Researcher: What surface does this nanobody cover on the divalent-cation tolerance protein CutA from a Chloroflexota bacterium?

The target sequence is MSARPVLLLVTAATRDEAENLGEALVETGLAKRGSVVPVIHSFWMEDGKLERGHEALLLVTTSSEQAPKVEAYVREHSSFEAPHIVTLQLANETSG

The starting nanobody is EVQLVESGGGLVQAGGSLRLSCVASGIIVSKVWMAWYRQPPGNERDWVATISPTDSWYADSVKGRFTVSRDNAKNTLYLQMNSLEPEDTATYYCWDVGNRIWGQGTLVTVSS

Folding the sequences together gives this model.
């Protein structure tokens, strides 16, 4: 059970950035697939104030073994100092 | 501008070894993500290996036989290929991931 399928949700500043990150992750062998949602609206509380952002979302399908390397690439090449990355383990393990 | 020049290809018998070089200019090899690809005759380019500043990883078809490395003093990326098989015959390219730049390629032919 060394590798499980995972989905990473990566917030990027722009559609172009999300596309560039996704293309690189596939081209480096770290991701089987990347998909981009070109615009998302984000909301969060910071120091008691509601903050807003218009961002893009990159979806990356990979393995649990490769996910730390995907995170490393994103942190190194994102325009955000601390990019938001969420990793989801996938319950489905269908062959093929 | 970024330029990549591959060399070291040639004809080798099955079971043999070969080391490819990729001399880079316009980037610092130790600070960037680089990859090796290969294009078998009549086929599409396939990913072979990637090296980051801190790690390296390989396609399943070459694990245990190929090793990617770099020489920082020469600003050069290497691909050491051992236990070569006829299926490894291809033109090999180095790739600068961040700038999306290919070299011109170097041909490796593995005879049985």
């Amino acid at each position: 059970m060394s590798a499980r399928p995972v989905l990473l949700l990566v917030t990027a500043a722009t559609r172009d950035e999300a596309e560039n990150l996704g293309e690189a992750l596939v081209e480096t062998g770290l991701a089987k697939r990347g998909s981009v949602v070109p615009v998302i609206h984000s909301f969060w509380m910071e120091d008691g104030k509601l903050e807003r952002g218009h961002e893009a979302l990159l979806l990356v399908t990979t393995s649990s073994e490769q996910a730390p390397k995907v995170e490393a690439y994103v942190r190194e090449h994102s325009s955000f100092e601390a990019p938001h990355i969420v990793t989801l383990q996938l319950a489905n393990e269908t062959s093929g | 501008e970024v330029q990549l020049v591959e060399s070291g290809g040639g004809l080798v018998q099955a079971g043999g070894s070969l080391r490819l070089s990729c001399v880079a200019s316009g980037i610092i090899v130790s600070k960037v993500w680089m990859a090796w690809y290969r294009q078998p005759p009549g086929n599409e380019r396939d990913w072979v290996a990637t090296i980051s500043p801190t790690d390296s990883w390989y396609a399943d078809s070459v694990k245990g036989r190929f090793t990617v490395s770099r020489d920082n003093a020469k600003n050069t990326l290497y691909l050491q290929m051992n236990s070569l098989e006829p299926e490894d015959t291809a033109t090999y390219y180095c790739w600068d991931v961040g700038n999306r730049i290919w070299g011109q390629g170097t041909l490796v032919t593995v005879s049985s």

Modeller: It covers two helical stretches and a short loop. One stretch carries E23, A24, E27 and T28, the loop supplies G29 and L30, and the other carries K69, A72, Y73, E76 and H77. Numbering runs sequentially along each chain, without an antibody scheme. All structures and outcomes here are computed predictions, and real binding may differ.

Researcher: Does T50K+D55E, in the binder's CDR2, leave the starting design's affinity intact?

Modeller: No, predicted affinity drops sharply. The binder's T50 rests against target T28 and hydrogen-bonds to its backbone, while D55 forms a salt bridge with target K69. The variant has no reliable placement. A long, charged lysine may fit poorly beside T28, but the edits aren't separated. The starting sequence remains the working design.

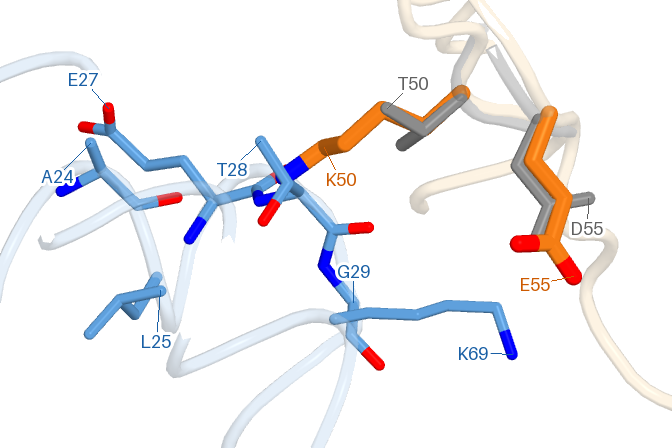
T50K+D55E overlaid on the earlier pose near target T28 and K69, with old side chains gray, new ones orange and target residues blue. These views use one predicted model apiece and draw its polar contacts as dashes; the text counts only contacts that most of the models share.

Researcher: If P53K+D55E+W95Y were the only difference, would binding remain the same?

Modeller: No, it is predicted to increase, and this becomes the working design. The binder's P53 only grazes target E76, whereas K53 forms a salt bridge with it. E55 lies against target K69, without the former bridge. In CDR3, Y95 keeps the tryptophan's contact with target E27 and adds a hydrogen bond. The binder's W33 also gains packing against target T28, A72 and E76. The new polar pairings plausibly help, though no edit earns individual credit.

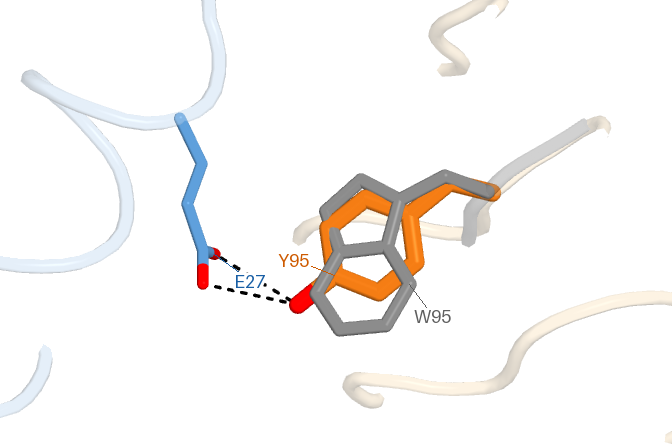
W95Y beside target E27.

Researcher: Should Y95E+V97N be avoided?

Modeller: Yes, modelled binding falls steeply, with no dependable pose. The binder's E95 would bring negative charge toward target E27. Its V97 nestles against target A24, T28 and Y73, a largely nonpolar patch where asparagine may struggle to find hydrogen-bond partners.

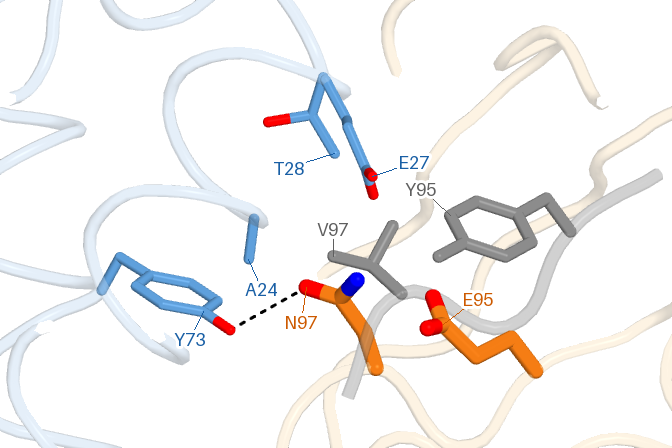
Y95E+V97N near target A24, E27, T28 and Y73.

Researcher: Does affinity survive T50P+G98F?

Modeller: It actually increases in the prediction, so both edits join the working design. The binder's P50 still touches target T28 but gives up the backbone hydrogen bond. In CDR3, G98 hardly reaches target Y73, while F98 settles against H77. That added aromatic surface may outweigh the losses, which include binder W47's hydrogen bond to T28, W33's contact with T28 and Y95's packing against E27.

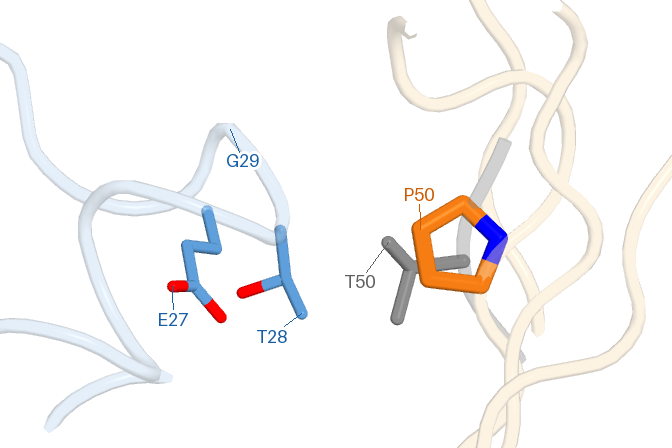
T50P beside target E27, T28 and G29.

Researcher: With P50A+Y95F as the only difference, would binding stay the same?

Modeller: No, it is expected to decrease greatly. The binder's A50 still meets target T28, but F95 lacks the hydroxyl that bonds to target E27 and scarcely touches it. The bridge from binder K53 to target E76 also disappears. These modest changes don't fully explain so large a fall.

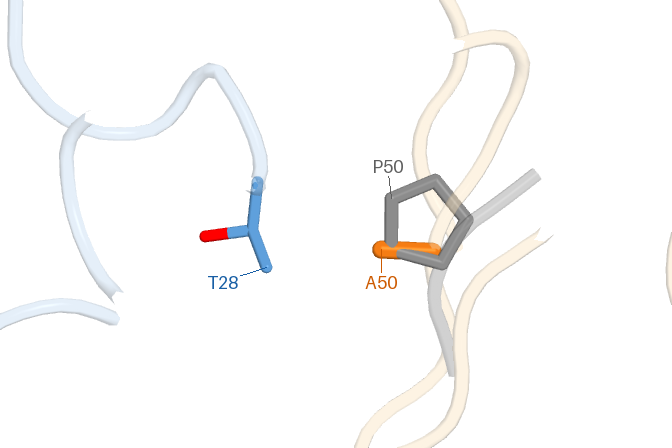
P50A beside target T28.

Researcher: Is Y95W+F98D something to avoid?

Modeller: Yes, predicted binding drops. The binder's W95 only brushes target E27, losing the hydrogen bond. D98 keeps contact with target H77 and even hydrogen-bonds to it, but binder V97 loses its packing against target Y73. The new polar bond apparently cannot cover the losses.

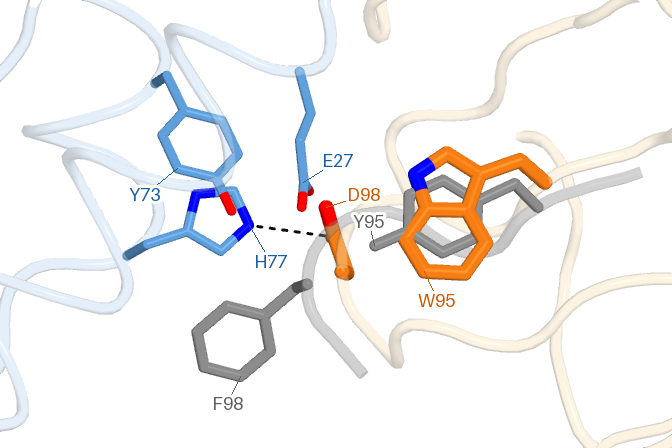
Y95W+F98D near target E27, Y73 and H77.

Researcher: Does V97Q+F98K leave affinity intact?

Modeller: No, computed affinity plunges, and the placement becomes uncertain. The binder's V97 and F98 present nonpolar surface to target A24, T28, Y73 and H77. Flexible, polar replacements probably cost more to remove from water and fit less snugly.

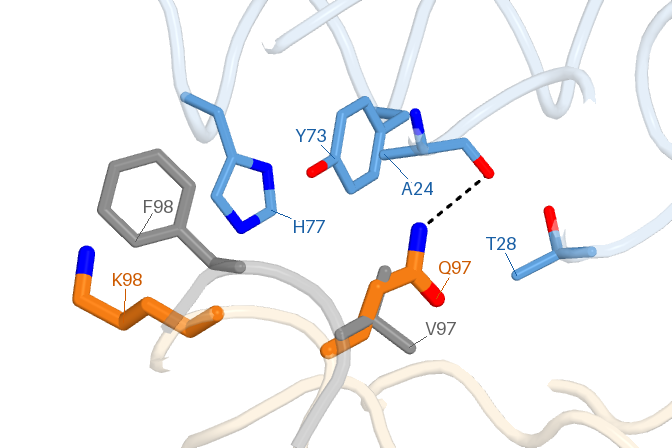
V97Q+F98K near target A24, T28, Y73 and H77.

Researcher: If only W33L+V97A changed, would binding hold steady?

Modeller: No, the prediction is far weaker, without a trustworthy pose. The binder's W33, in CDR1, spans target L30, A72, Y73, E76 and H77 and hydrogen-bonds to E76. Leucine has neither that breadth nor the donor, and alanine shrinks V97 too. Both remain nonpolar, suggesting that size and shape matter.

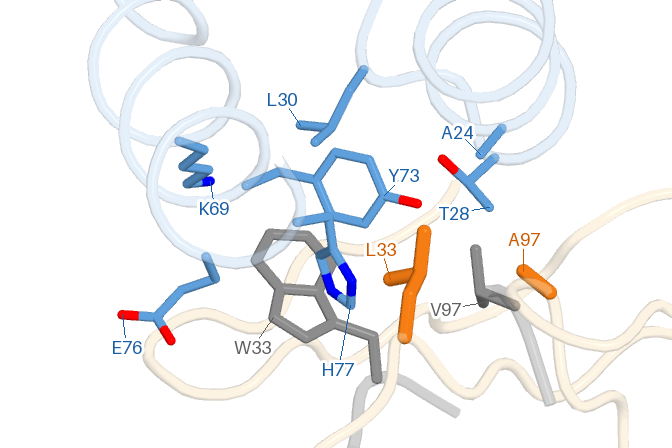
W33L+V97A near target A24, T28, L30, Y73, E76 and H77.

Researcher: Should V97S+F98D+R100K be avoided?

Modeller: Yes, expected binding drops heavily. The binder's S97 only skims the patch valine fills, although D98 hydrogen-bonds to target H77. In CDR3, R100 bridges target E23 and E27, whereas K100 merely grazes N20 and E27. Keeping the charge doesn't keep the bridges here, perhaps because arginine's broad tip spans the acids better. Binder W33 also loses target L30.

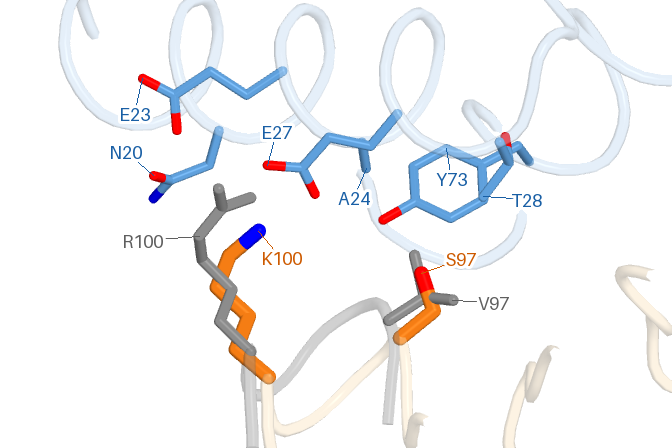
V97S and R100K near target N20, E23, A24, E27, T28 and Y73.

Researcher: Is affinity preserved with W33I+R100H?

Modeller: No, it is predicted to fall sharply, and no convincing complex emerges. Isoleucine cannot reproduce binder W33's flat ring or its bond to target E76. Histidine is shorter than R100 and usually neutral, so probably suits target E23 and E27 poorly.

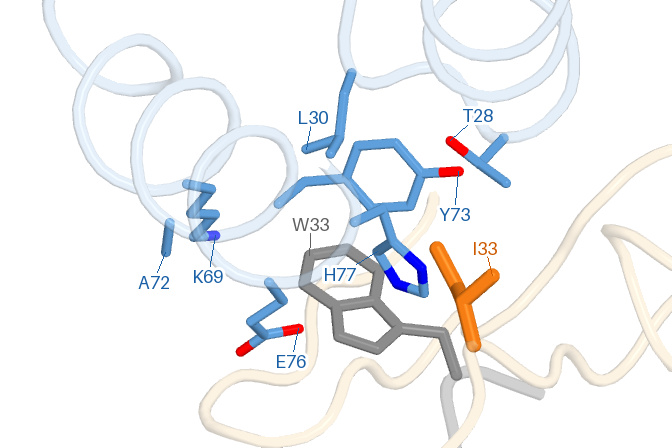
W33I near target L30, A72, Y73, E76 and H77.

Researcher: Would binding be unchanged if W57M+V97Y were the only difference?

Modeller: No, modelled binding is much weaker, with the pose unresolved. The binder's W57, in CDR2, lies against target L30 and K69 and hydrogen-bonds to the T28 backbone. Methionine's side chain cannot donate that bond, and tyrosine may overfill V97's space by target A24, T28 and Y73.

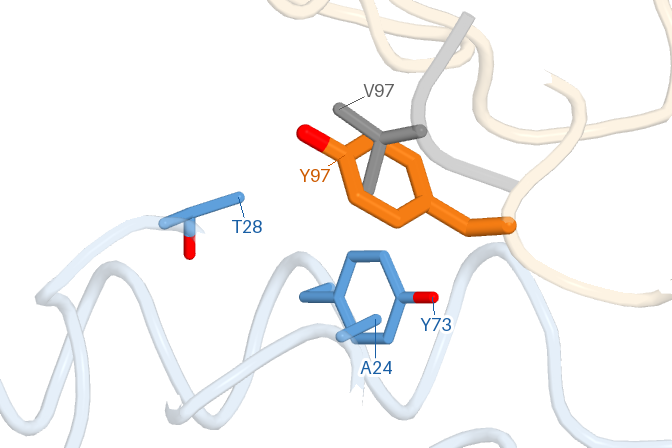
V97Y near target A24, T28 and Y73.

Researcher: Should we steer clear of W33K+E55D?

Modeller: Yes, predicted binding drops steeply, leaving no credible placement. The binder's D55 already pairs with target K69 in the starting design, so suspicion falls on W33K. Lysine might pair with target E76, but would leave much of the surface around L30 and Y73 uncovered.

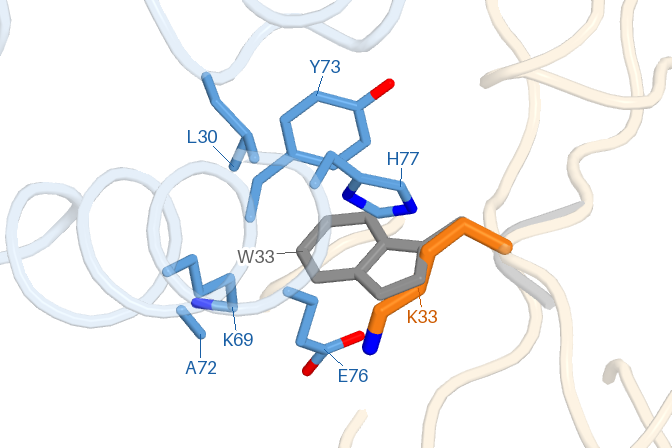
W33K overlaid on the earlier pose near target L30, Y73, E76 and H77.

Researcher: Does E55R+F98L+R100H leave affinity intact?

Modeller: No, expected affinity is far lower, and the docking is unreliable. The binder's R55 would put positive charge beside target K69, L98 removes the ring that meets H77, and H100 probably forfeits the bridges to E23 and E27. Any of these could contribute.

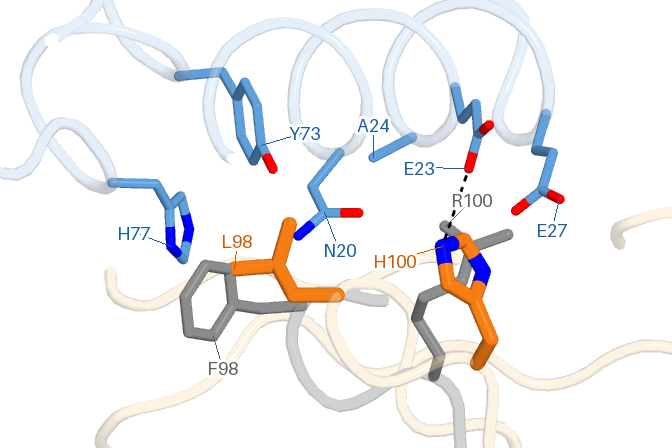
F98L and R100H near target E23, E27, Y73 and H77.

Researcher: If W33Y+P50Y+W57V were the only difference, would binding stay level?

Modeller: No, it decreases greatly in the prediction, with no settled pose. The binder's Y33 stays aromatic but offers target Y73 and its neighbours a smaller ring. Y50 may crowd target T28, while V57 lacks tryptophan's donor and its reach toward L30 and K69.

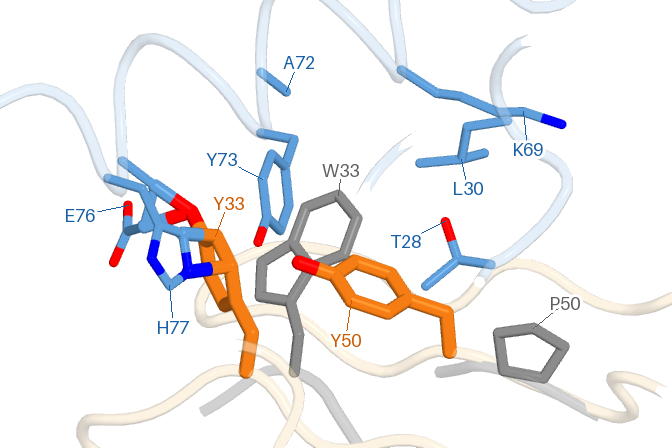
W33Y and P50Y near target T28, L30, Y73 and E76.

Researcher: Is W57Q+R100N best avoided?

Modeller: Yes, computed binding falls a long way, and the arrangement is uncertain. Both amides can hydrogen-bond, but binder Q57 lacks a broad face for target L30 and K69, and N100 has no charge to complement E23 and E27.

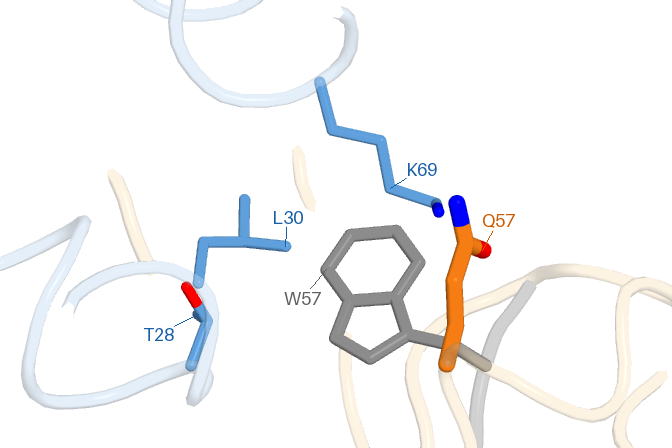
W57Q overlaid on the earlier pose near target T28, L30 and K69.

Researcher: Does affinity hold up with K53R+Y95Q+V97L?

Modeller: Yes, predicted affinity is about the same, and the working design stays as it is. The binder's R53 and Q95 only brush target E76 and E27, respectively, losing the salt bridge and hydrogen bond. L97 keeps target T28 and Y73 but leaves A24. Binder W33 loses L30, and Y37 loses its bond to E27's backbone. The contacts don't explain the tolerance, though leucine does preserve nonpolar packing.

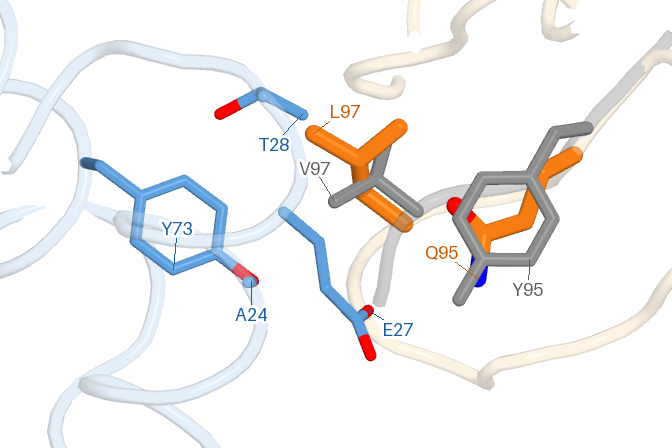
Y95Q and V97L near target A24, E27, T28 and Y73.

Researcher: With just P50L+Y95D changed, would binding remain the same?

Modeller: No, it is expected to fall sharply, without a reliable pose. The binder's L50 may be too bulky where proline meets target T28. D95 replaces a hydrogen-bond donor with an acid that could repel target E27.

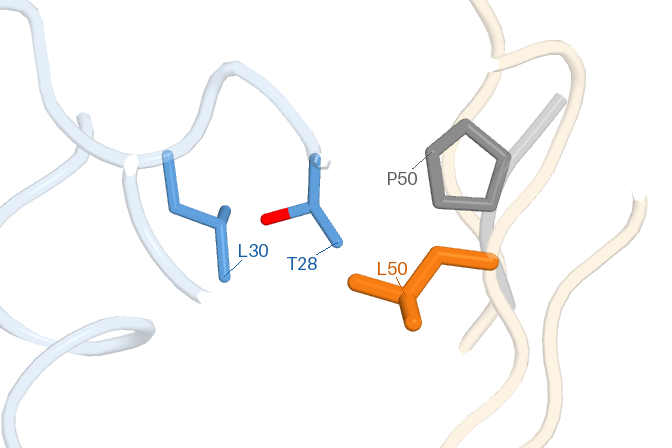
P50L near target T28 and L30.

Researcher: Should K53R+Y95A be avoided?

Modeller: No, it boosts predicted binding and becomes the working design. The binder's R53 makes only glancing contact with target E76, and A95 has no persistent target contact, so both the salt bridge and the hydrogen bond to E27 go. The contacts don't explain the gain. A small residue might let its neighbours settle better, but that is conjecture.

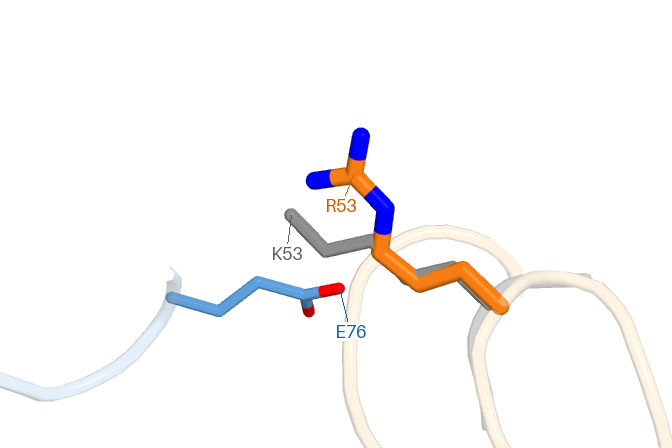
K53R beside target E76.

Researcher: Does F98G+R100Y leave affinity intact?

Modeller: No, modelled affinity drops steeply, and no dependable complex forms. The binder's G98 removes the side chain that meets target H77, while neutral Y100 cannot form arginine's salt bridges with E23 and E27.

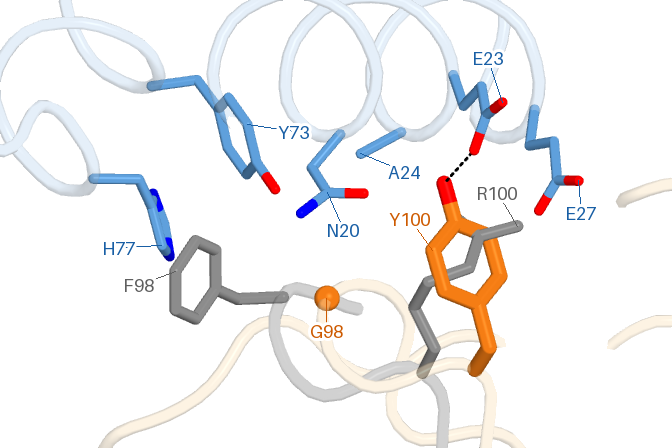
F98G+R100Y near target E23, E27, Y73 and H77.

Researcher: Which design comes out best overall?

Modeller: The one carrying T50P+P53R+D55E+W95A+G98F relative to the start. Its predicted binding is far better, and its modelled interface is confident.

Its sequence is EVQLVESGGGLVQAGGSLRLSCVASGIIVSKVWMAWYRQPPGNERDWVAPISRTESWYADSVKGRFTVSRDNAKNTLYLQMNSLEPEDTATYYCADVFNRIWGQGTLVTVSS

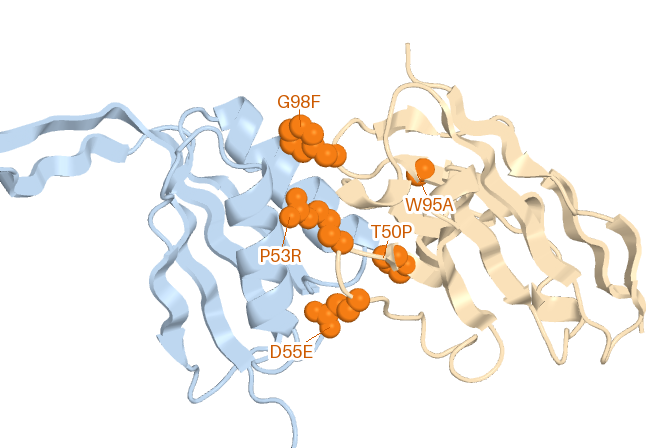
The final complex, with the target pale blue, the binder pale orange and side chains differing from the start as orange spheres.

Researcher: What does this target want from a binder?

Modeller: The predictions favor a broad nonpolar centre with complementary charges at its edges. The binder's W33 covers target L30, A72, Y73 and H77 and hydrogen-bonds to E76. W57 meets L30 and K69 and bonds to T28's backbone. Framework residues Y37 and W47 cover the stretch from E27 to G29.

Around these, the predictions favor compact P50 against target T28, a medium aliphatic residue such as V97 against T28 and Y73, and aromatic F98 against H77. At the edges, binder R100 bridges target E23 and E27, and E55 bridges K69 in the final model. Binder positions 53 and 95 need no strong direct contact: arginine and alanine serve there together.

The predictions argue against replacing binder W33, W57 or R100, putting long or bulky side chains at 50, acids at 95, or polar residues at 97 and 98. Since every step combines edits, these preferences for individual positions remain inferences.